Let's begin with an 89-residue minibinder, which lays its second and third helices against a largely helical face of its target, the bacterial sulfur reduction protein DsrE.

Here is the target: MAKKIAVLVTDRQGEALRMSVGLILLDDAVDVFVLGRKMEETEKNLLNFETMKEMDMNVYTNARENAEMKYLSTDEIAEKLAEYDHVLPY

And here is the starting design: SNPAEIARKLKEFEKKAREDIREAEEKIRELKEIGVSEEDLEMLRKATEKFSAILKKLPHDDPERLSKLAEGLFDFLMEKIEKVRKKAQ

Predicted complex (target, then binder):
């Protein structure tokens, strides 16, 4: 049975987004949580985020500045994280 | 870019992708020779198939952007192969 993984994008946004996309290769279900601030619009981050959209990945955020992501409050995210087999903080 | 240039760049992309897949498959065969478990080998072969499938699904209207995305995915795949090799040693 495939693992359900949550990737928490906090300080190391580039590394977290790259890992999230790469984990799709391993046949795991991956959801991404961009926390605390806007995703920096570096070339690499924009490319990885575009890939996430093309692969229909779930990307959540508690920062309203991330307008293209699904907003969840911090409390809602905390409750939702219990659904995952692994939580990978970055 | 004009349509002819885009078509040429897509042909180059497809050639590179086939070469990358062959490289991954070759590295996986090398892992079998050093005694890596069949479970790990099968995981890597499936990841290689998934790499190919993702490249076909990604938009092809900007070959340079497509190539950058493919490079990142391939680097991840090769890193995973290397981690499995180190685990076996």
């Amino acid at each position: 049975m495939a693992k359900k993984i949550a990737v928490l994008v906090t300080d190391r946004q580039g590394e977290a987004l790259r890992m999230s996309v790469g984990l799709i290769l391993l046949d795991d279900a991956v959801d991404v949580f961009v926390l605390g601030r806007k995703m920096e619009e570096t070339e690499k981050n924009l490319l990885n985020f575009e890939t996430m959209k093309e692969m229909d990945m779930n990307v959540y955020t508690n920062a309203r500045e991330n307008a293209e992501m699904k907003y969840l409050s911090t409390d809602e995210i905390a409750e939702k994280l219990a659904e995952y087999d692994h939580v990978l903080p970055y | 870019s004009n349509p002819a240039e885009i078509a040429r760049k897509l042909k180059e992309f497809e050639k590179k992708a086939r070469e990358d897949i062959r490289e991954a498959e070759e590295k996986i065969r090398e892992l079998k020779e050093i005694g890596v478990s069949e479970e790990d080998l099968e995981m890597l072969r499936k990841a290689t198939e998934k790499f190919s499938a993702i490249l076909k699904k990604l938009p092809h209207d900007d070959p340079e952007r497509l190539s950058k995305l493919a490079e990142g995915l391939f680097d991840f795949l090769m890193e995973k192969i290397e981690k499995v090799r180190k685990k076996a040693q």

The middle of the interface is hydrophobic. From the binder's second helix, A47 and K50 rest against target L25, I54 meets target I24 and M55, and K57 also lies against M55. From the third helix, L73 covers target V21 and L25, L69 meets target L47, and F76 settles among target M19, G22, L23 and L26. In the loop between these helices, P59 touches target E54. Then come the salt bridges: binder R65 with target E50, binder K68 with target E43, and binder E79 with target R18.

Every structure we discuss is modeled, and every effect on binding is an estimate that no experiment has tested. Each design is made from the best one so far, which I'll call the parent sequence, and is compared with it.

## Design 1: R65K and L69I

With R65K and L69I, both in the third helix, predicted binding comes out stronger than for the starting design. The lysine keeps the salt bridge to target E50, though it gives up the arginine's packing against target L47 and E50. The isoleucine, which branches closer to the backbone than leucine, meets target T51 instead of L47. Elsewhere, binder K57 leaves target M55. These contacts don't make the gain obvious, and we can't divide the credit between the edits. Both go forward into the parent sequence.

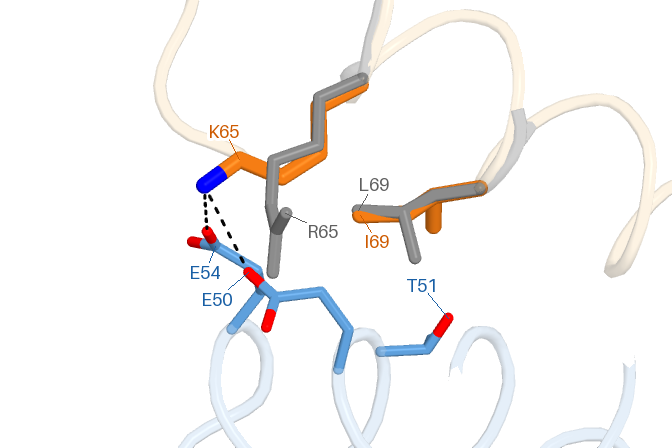
R65K and L69I near target E50, T51 and E54, with the old binder laid onto the new pose, old side chains in gray, new ones in orange and target residues in blue. Here and below, any dashes link polar atoms that lie close in one sampled model; the description keeps to bonds found in a majority of the models.

## Design 2: L73A

The bottom line on L73A is much poorer predicted binding. The leucine reaches from the third helix to target V21 and L25, whereas alanine only grazes L25. A methyl group presumably leaves much of that hydrophobic patch uncovered, so we keep the leucine.

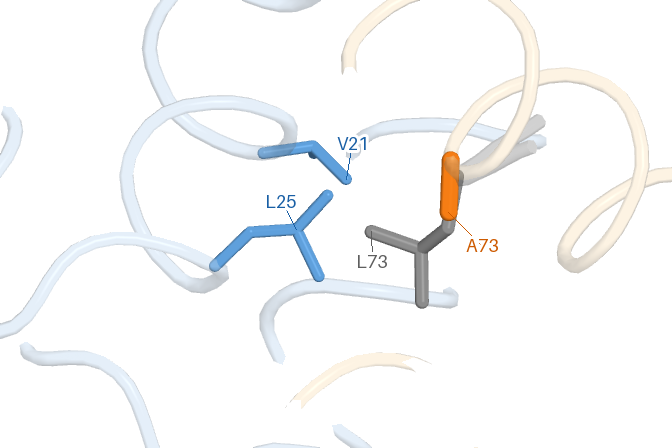
L73A beside target V21 and L25.

## Design 3: L58N and L77Y

The predicted affinity with L58N and L77Y trails that of the parent sequence by a wide margin. In the parent, loop residue L58 leans against target E54, and the shorter, polar asparagine finds no lasting contact. Position 77, in the third helix, just brushes target L25 as either leucine or tyrosine. Binder K50 gains a hydrogen bond to the backbone of target I24, and binder F51 reaches target L25, but these don't compensate. The cost could lie in the lost loop contact, in accommodating a bulky tyrosine, or in both.

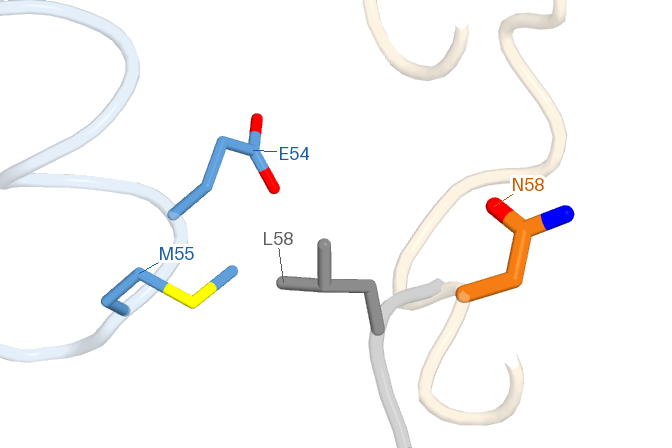
L58N with target E54 and M55.

## Design 4: A47G

With A47G, modeled binding comes out weaker than for the parent sequence. The alanine's methyl group sits against target L25, and glycine hardly reaches it. Binder K50 picks up a hydrogen bond to the backbone of target I24 and a salt bridge with target D27, yet the design still loses. The missing methyl probably matters, and glycine's flexibility may also loosen the second helix.

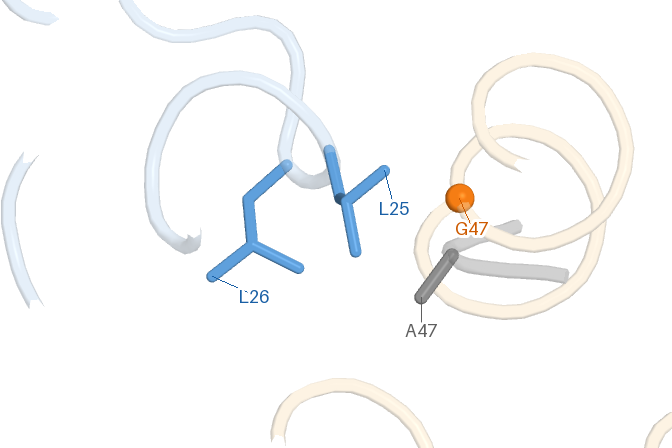
A47G next to target L25 and L26.

## Design 5: K50I

For K50I, the bottom line is far poorer predicted binding. In the parent sequence, this second-helix lysine lies against target L25, so you might expect a hydrophobic replacement to suit it. But the variant can't be placed on the target with confidence, which leaves no new contacts to interpret. One possibility is that the site needs a flexible chain with a polar tip, and the stiffer, branched isoleucine offers neither.

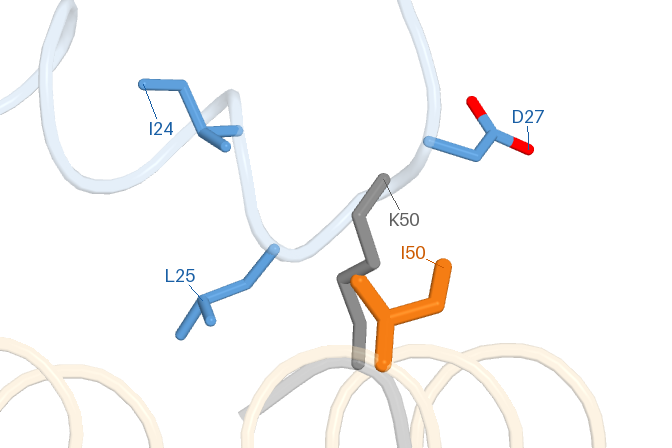
K50I laid onto the earlier design's pose, with target I24, L25 and D27.

## Design 6: I54V

The predicted affinity conferred by I54V greatly exceeds that of the parent sequence. Valine is one carbon smaller than isoleucine, and it keeps the contact with target M55. The gains appear around it: binder K50 now reaches target I24, binder K57 returns to target M55, and binder K65 settles against target L47. My reading is that a little less bulk in the second helix lets the neighbors seat more closely. I54V joins R65K and L69I in the parent sequence.

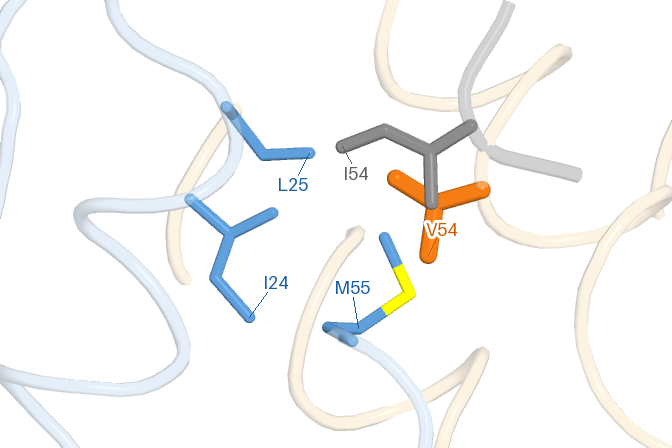
I54V among target I24, L25 and M55.

## Design 7: E14I and L58V

With E14I and L58V, computed binding comes out weaker than for the new parent sequence. Position 14, in the first helix, has no stable contact with the target before or after. In the loop, valine loses the leucine's contact with target E54, and binder F76 also slips off target L26. That recalls L58N and suggests that leucine's reach is useful, although neither loop edit is tested alone.

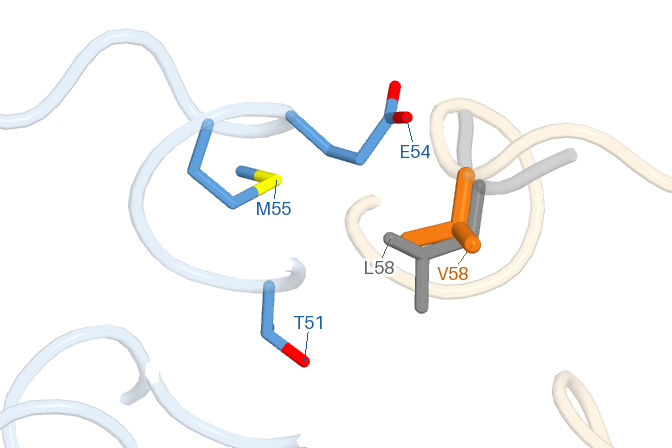
L58V with target T51, E54 and M55.

## Design 8: P59H and K68V

The bottom line on P59H and K68V is poorer modeled binding. In the loop, histidine replaces the proline's packing against target E54 with a backbone hydrogen bond to that residue. In the third helix, valine trades the salt bridge to target E43 for packing against target K44 and L47.

The changes spread. Binder F51, H60 and I69 gain contacts with target L25, E50 and N48, respectively, while binder V54 leaves target M55 and binder K65 loses both its packing and its salt bridge with target E50. The new contacts appear to be worth less than those they displace, though we can't say which edit is responsible.

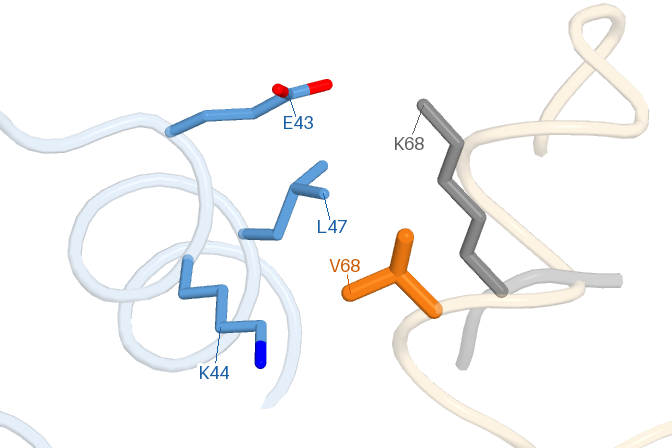
K68V facing target E43, K44 and L47.

## Design 9: S1M

The expected affinity with S1M roughly equals that of the parent sequence. Neither serine nor methionine holds a contact with the target from the binder's amino terminus, which fits the outcome. Binder F76 loses touch with target L26, apparently at little cost. The edit isn't carried forward.

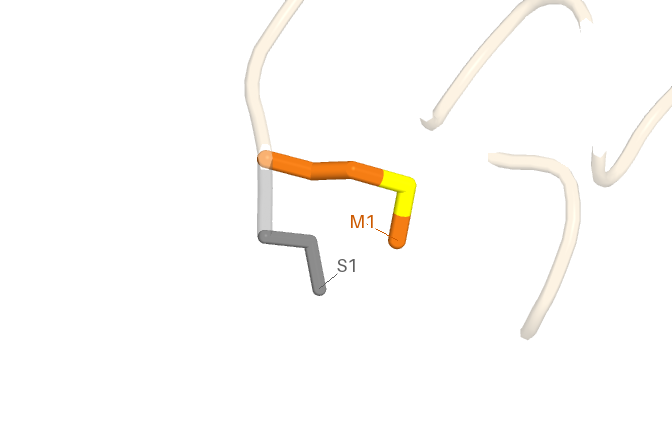
S1M, with no target residue near enough to be drawn.

## Design 10: A47W

With A47W, predicted binding comes out far weaker than for the parent sequence. Tryptophan rests against target L26, whereas alanine sits on L25. Meanwhile binder K50 loses target I24, and binder F76 loses target L26. The large ring plausibly pushes its neighbors out of place. Put this beside A47G, and the position seems to want a side chain, but a small one.

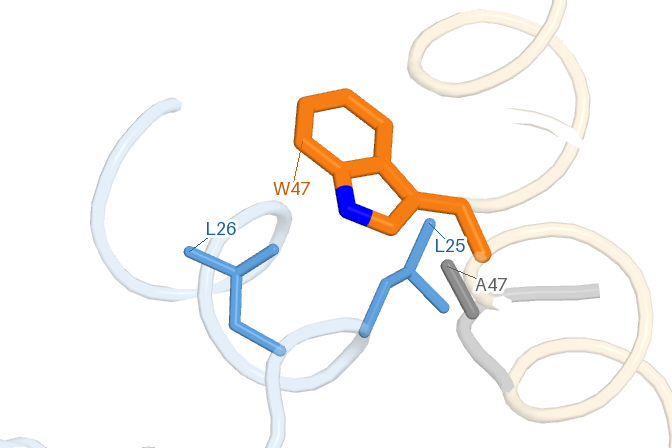
A47W beside target L25 and L26.

## Design 11: K57G and K65R

For K57G and K65R, the prediction comes down to poorer binding. In the parent sequence, K57 lies along target M55 and forms a salt bridge with target D56, and glycine does neither. Back at position 65, arginine keeps the contact with target L47 but loses the lysine's hold on target E50. Arginine does bridge to E50 in the starting design, so that loss seems to depend on its surroundings. Either edit could contribute to the drop.

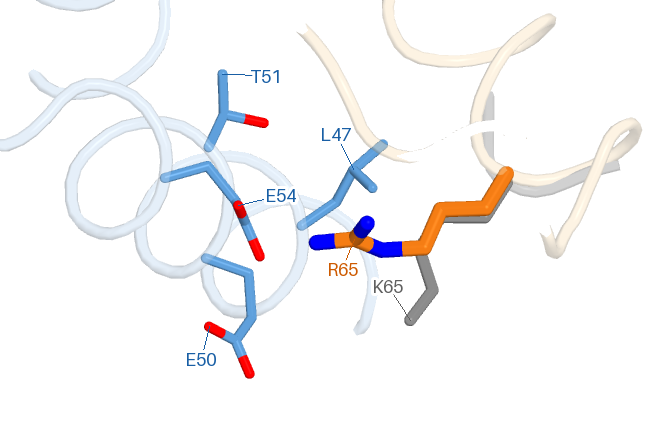
K65R near target L47, E50, T51 and E54.

## Design 12: E14A and V54K

The modeled affinity with E14A and V54K falls far behind that of the parent sequence. Position 14 again makes no lasting contact. Lysine at 54 still touches target M55, but the contacts that arrived with valine all go: binder K50 with target I24, K57 with M55, and K65 with L47. Binder K50 turns instead to target L26, adding a hydrogen bond to its backbone, and forms a salt bridge with target D27. Suspicion falls on the long, charged lysine at 54, though this pair can't settle the matter.

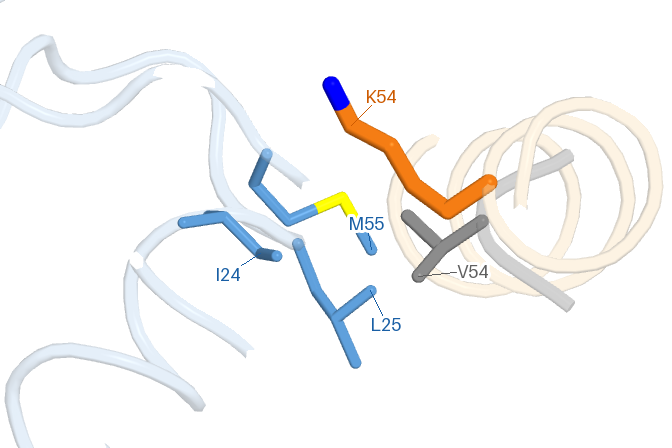
V54K with target I24, L25 and M55.

## Design 13: F76L

With F76L, computed binding comes out much weaker than for the parent sequence. The phenylalanine ring spans target M19, G22, L23 and L26, while leucine reaches only target R18 and G22. Binder K68 and I69 gain contacts with target L47 and T51, and binder K57 loses target M55. A glycine such as target G22 leaves a hollow on a helix surface, and a broad, flat ring probably fills it better than leucine can.

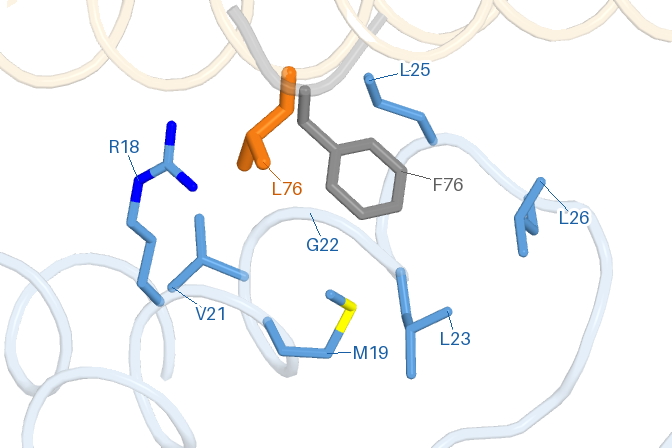
F76L amid target R18, M19, G22, L23, L26 and their neighbors.

## Design 14: E79Q

The bottom line on E79Q is that predicted binding is essentially unaffected. Glutamate in the third helix forms a salt bridge with target R18, and the similarly shaped but neutral glutamine only skims it. That bridge seems to add little, perhaps because pairing the charges scarcely repays the cost of drawing them away from water. The parent sequence keeps E79.

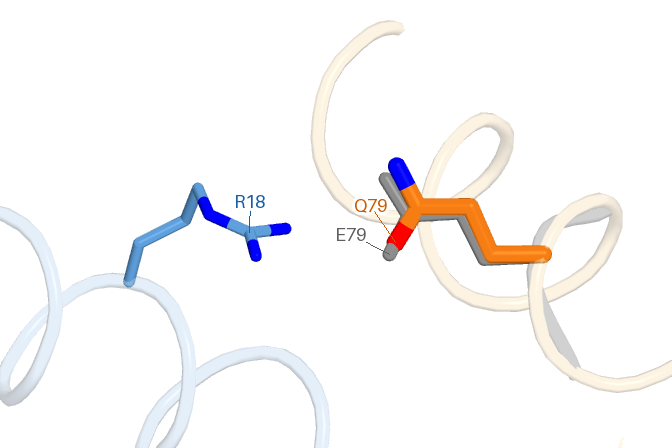
E79Q opposite target R18.

## Design 15: V54K

The predicted affinity conferred by V54K alone trails that of the parent sequence by a long way. Lysine again touches target M55, while binder K50 loses target I24 and binder K57 loses M55. This time the salt bridge from binder K68 to target E43 breaks too. A hydrogen bond from binder K50 to the backbone of target L26, and contact between binder L73 and target I24, don't make up for it. So V54K is damaging without E14A, probably because it brings length and charge into a snug hydrophobic site.

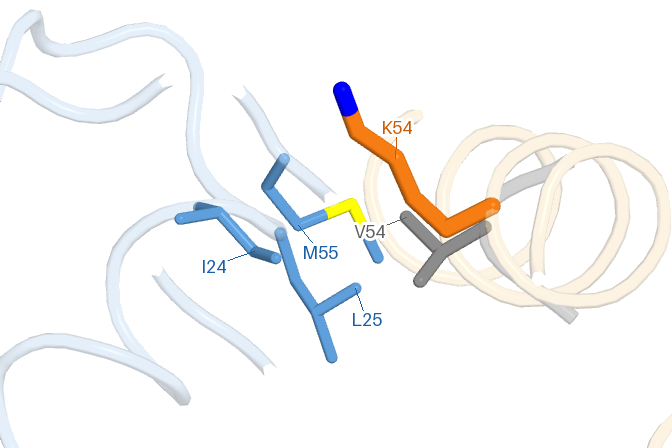
V54K among target I24, L25 and M55.

## Design 16: K50I and L73K

With K50I and L73K, modeled binding comes out far weaker than for the parent sequence. In the parent, K50 lies against target I24 and L25, and L73 covers target V21 and L25. The variant has no reliable placement, so its contacts can't explain the result. A charge on that hydrophobic patch is likely unwelcome, but K50I fares very poorly by itself, and we can't isolate the effect of L73K.

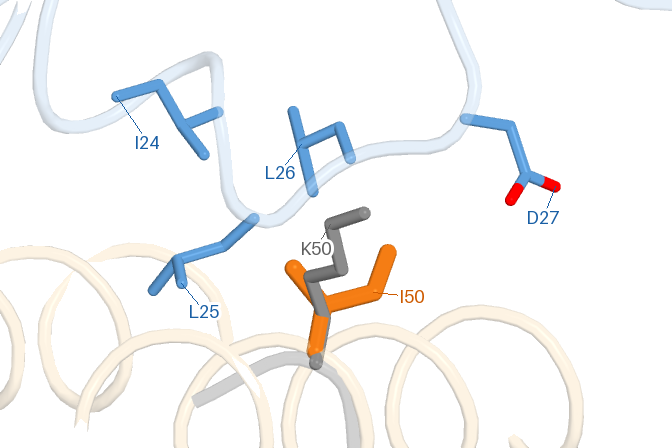
K50I laid onto the earlier design's pose, near target I24, L25, L26 and D27.

## The best design and what the target wants

The best of the series is design 6, which carries I54V, R65K and L69I. Its interface is modeled with confidence, and it is predicted to bind far better than the starting design.

Here is its sequence: SNPAEIARKLKEFEKKAREDIREAEEKIRELKEIGVSEEDLEMLRKATEKFSAVLKKLPHDDPEKLSKIAEGLFDFLMEKIEKVRKKAQ

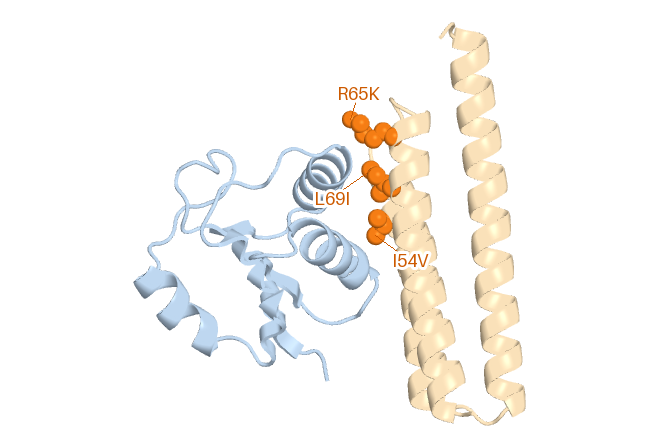
The whole final complex, with the target in pale blue, the binder in pale orange and the side chains changed by I54V, R65K and L69I as orange spheres.

So what does DsrE want? The predictions favor a closely fitted hydrophobic center: an aromatic ring at binder position 76 over target G22, a leucine at 73 across target V21 and L25, a small alanine at 47 against target L25, and a compact valine at 54 against target M55.

Around that center, they favor a flexible lysine at binder position 50, along target I24 and L25. With less certainty, because the edits come in pairs, they favor binder L58 and P59 against target E54, isoleucine at 69, and lysines at 57, 65 and 68 facing target D56, E50 and E43. The charge at binder position 79 looks dispensable.

What they tell us to avoid is shrinking the side chains at 73 and 76, putting glycine or a bulky ring at 47, isoleucine at 50, or a long charged residue at 54. On this surface, the predictions reward side chains sized so that their neighbors can also reach the target.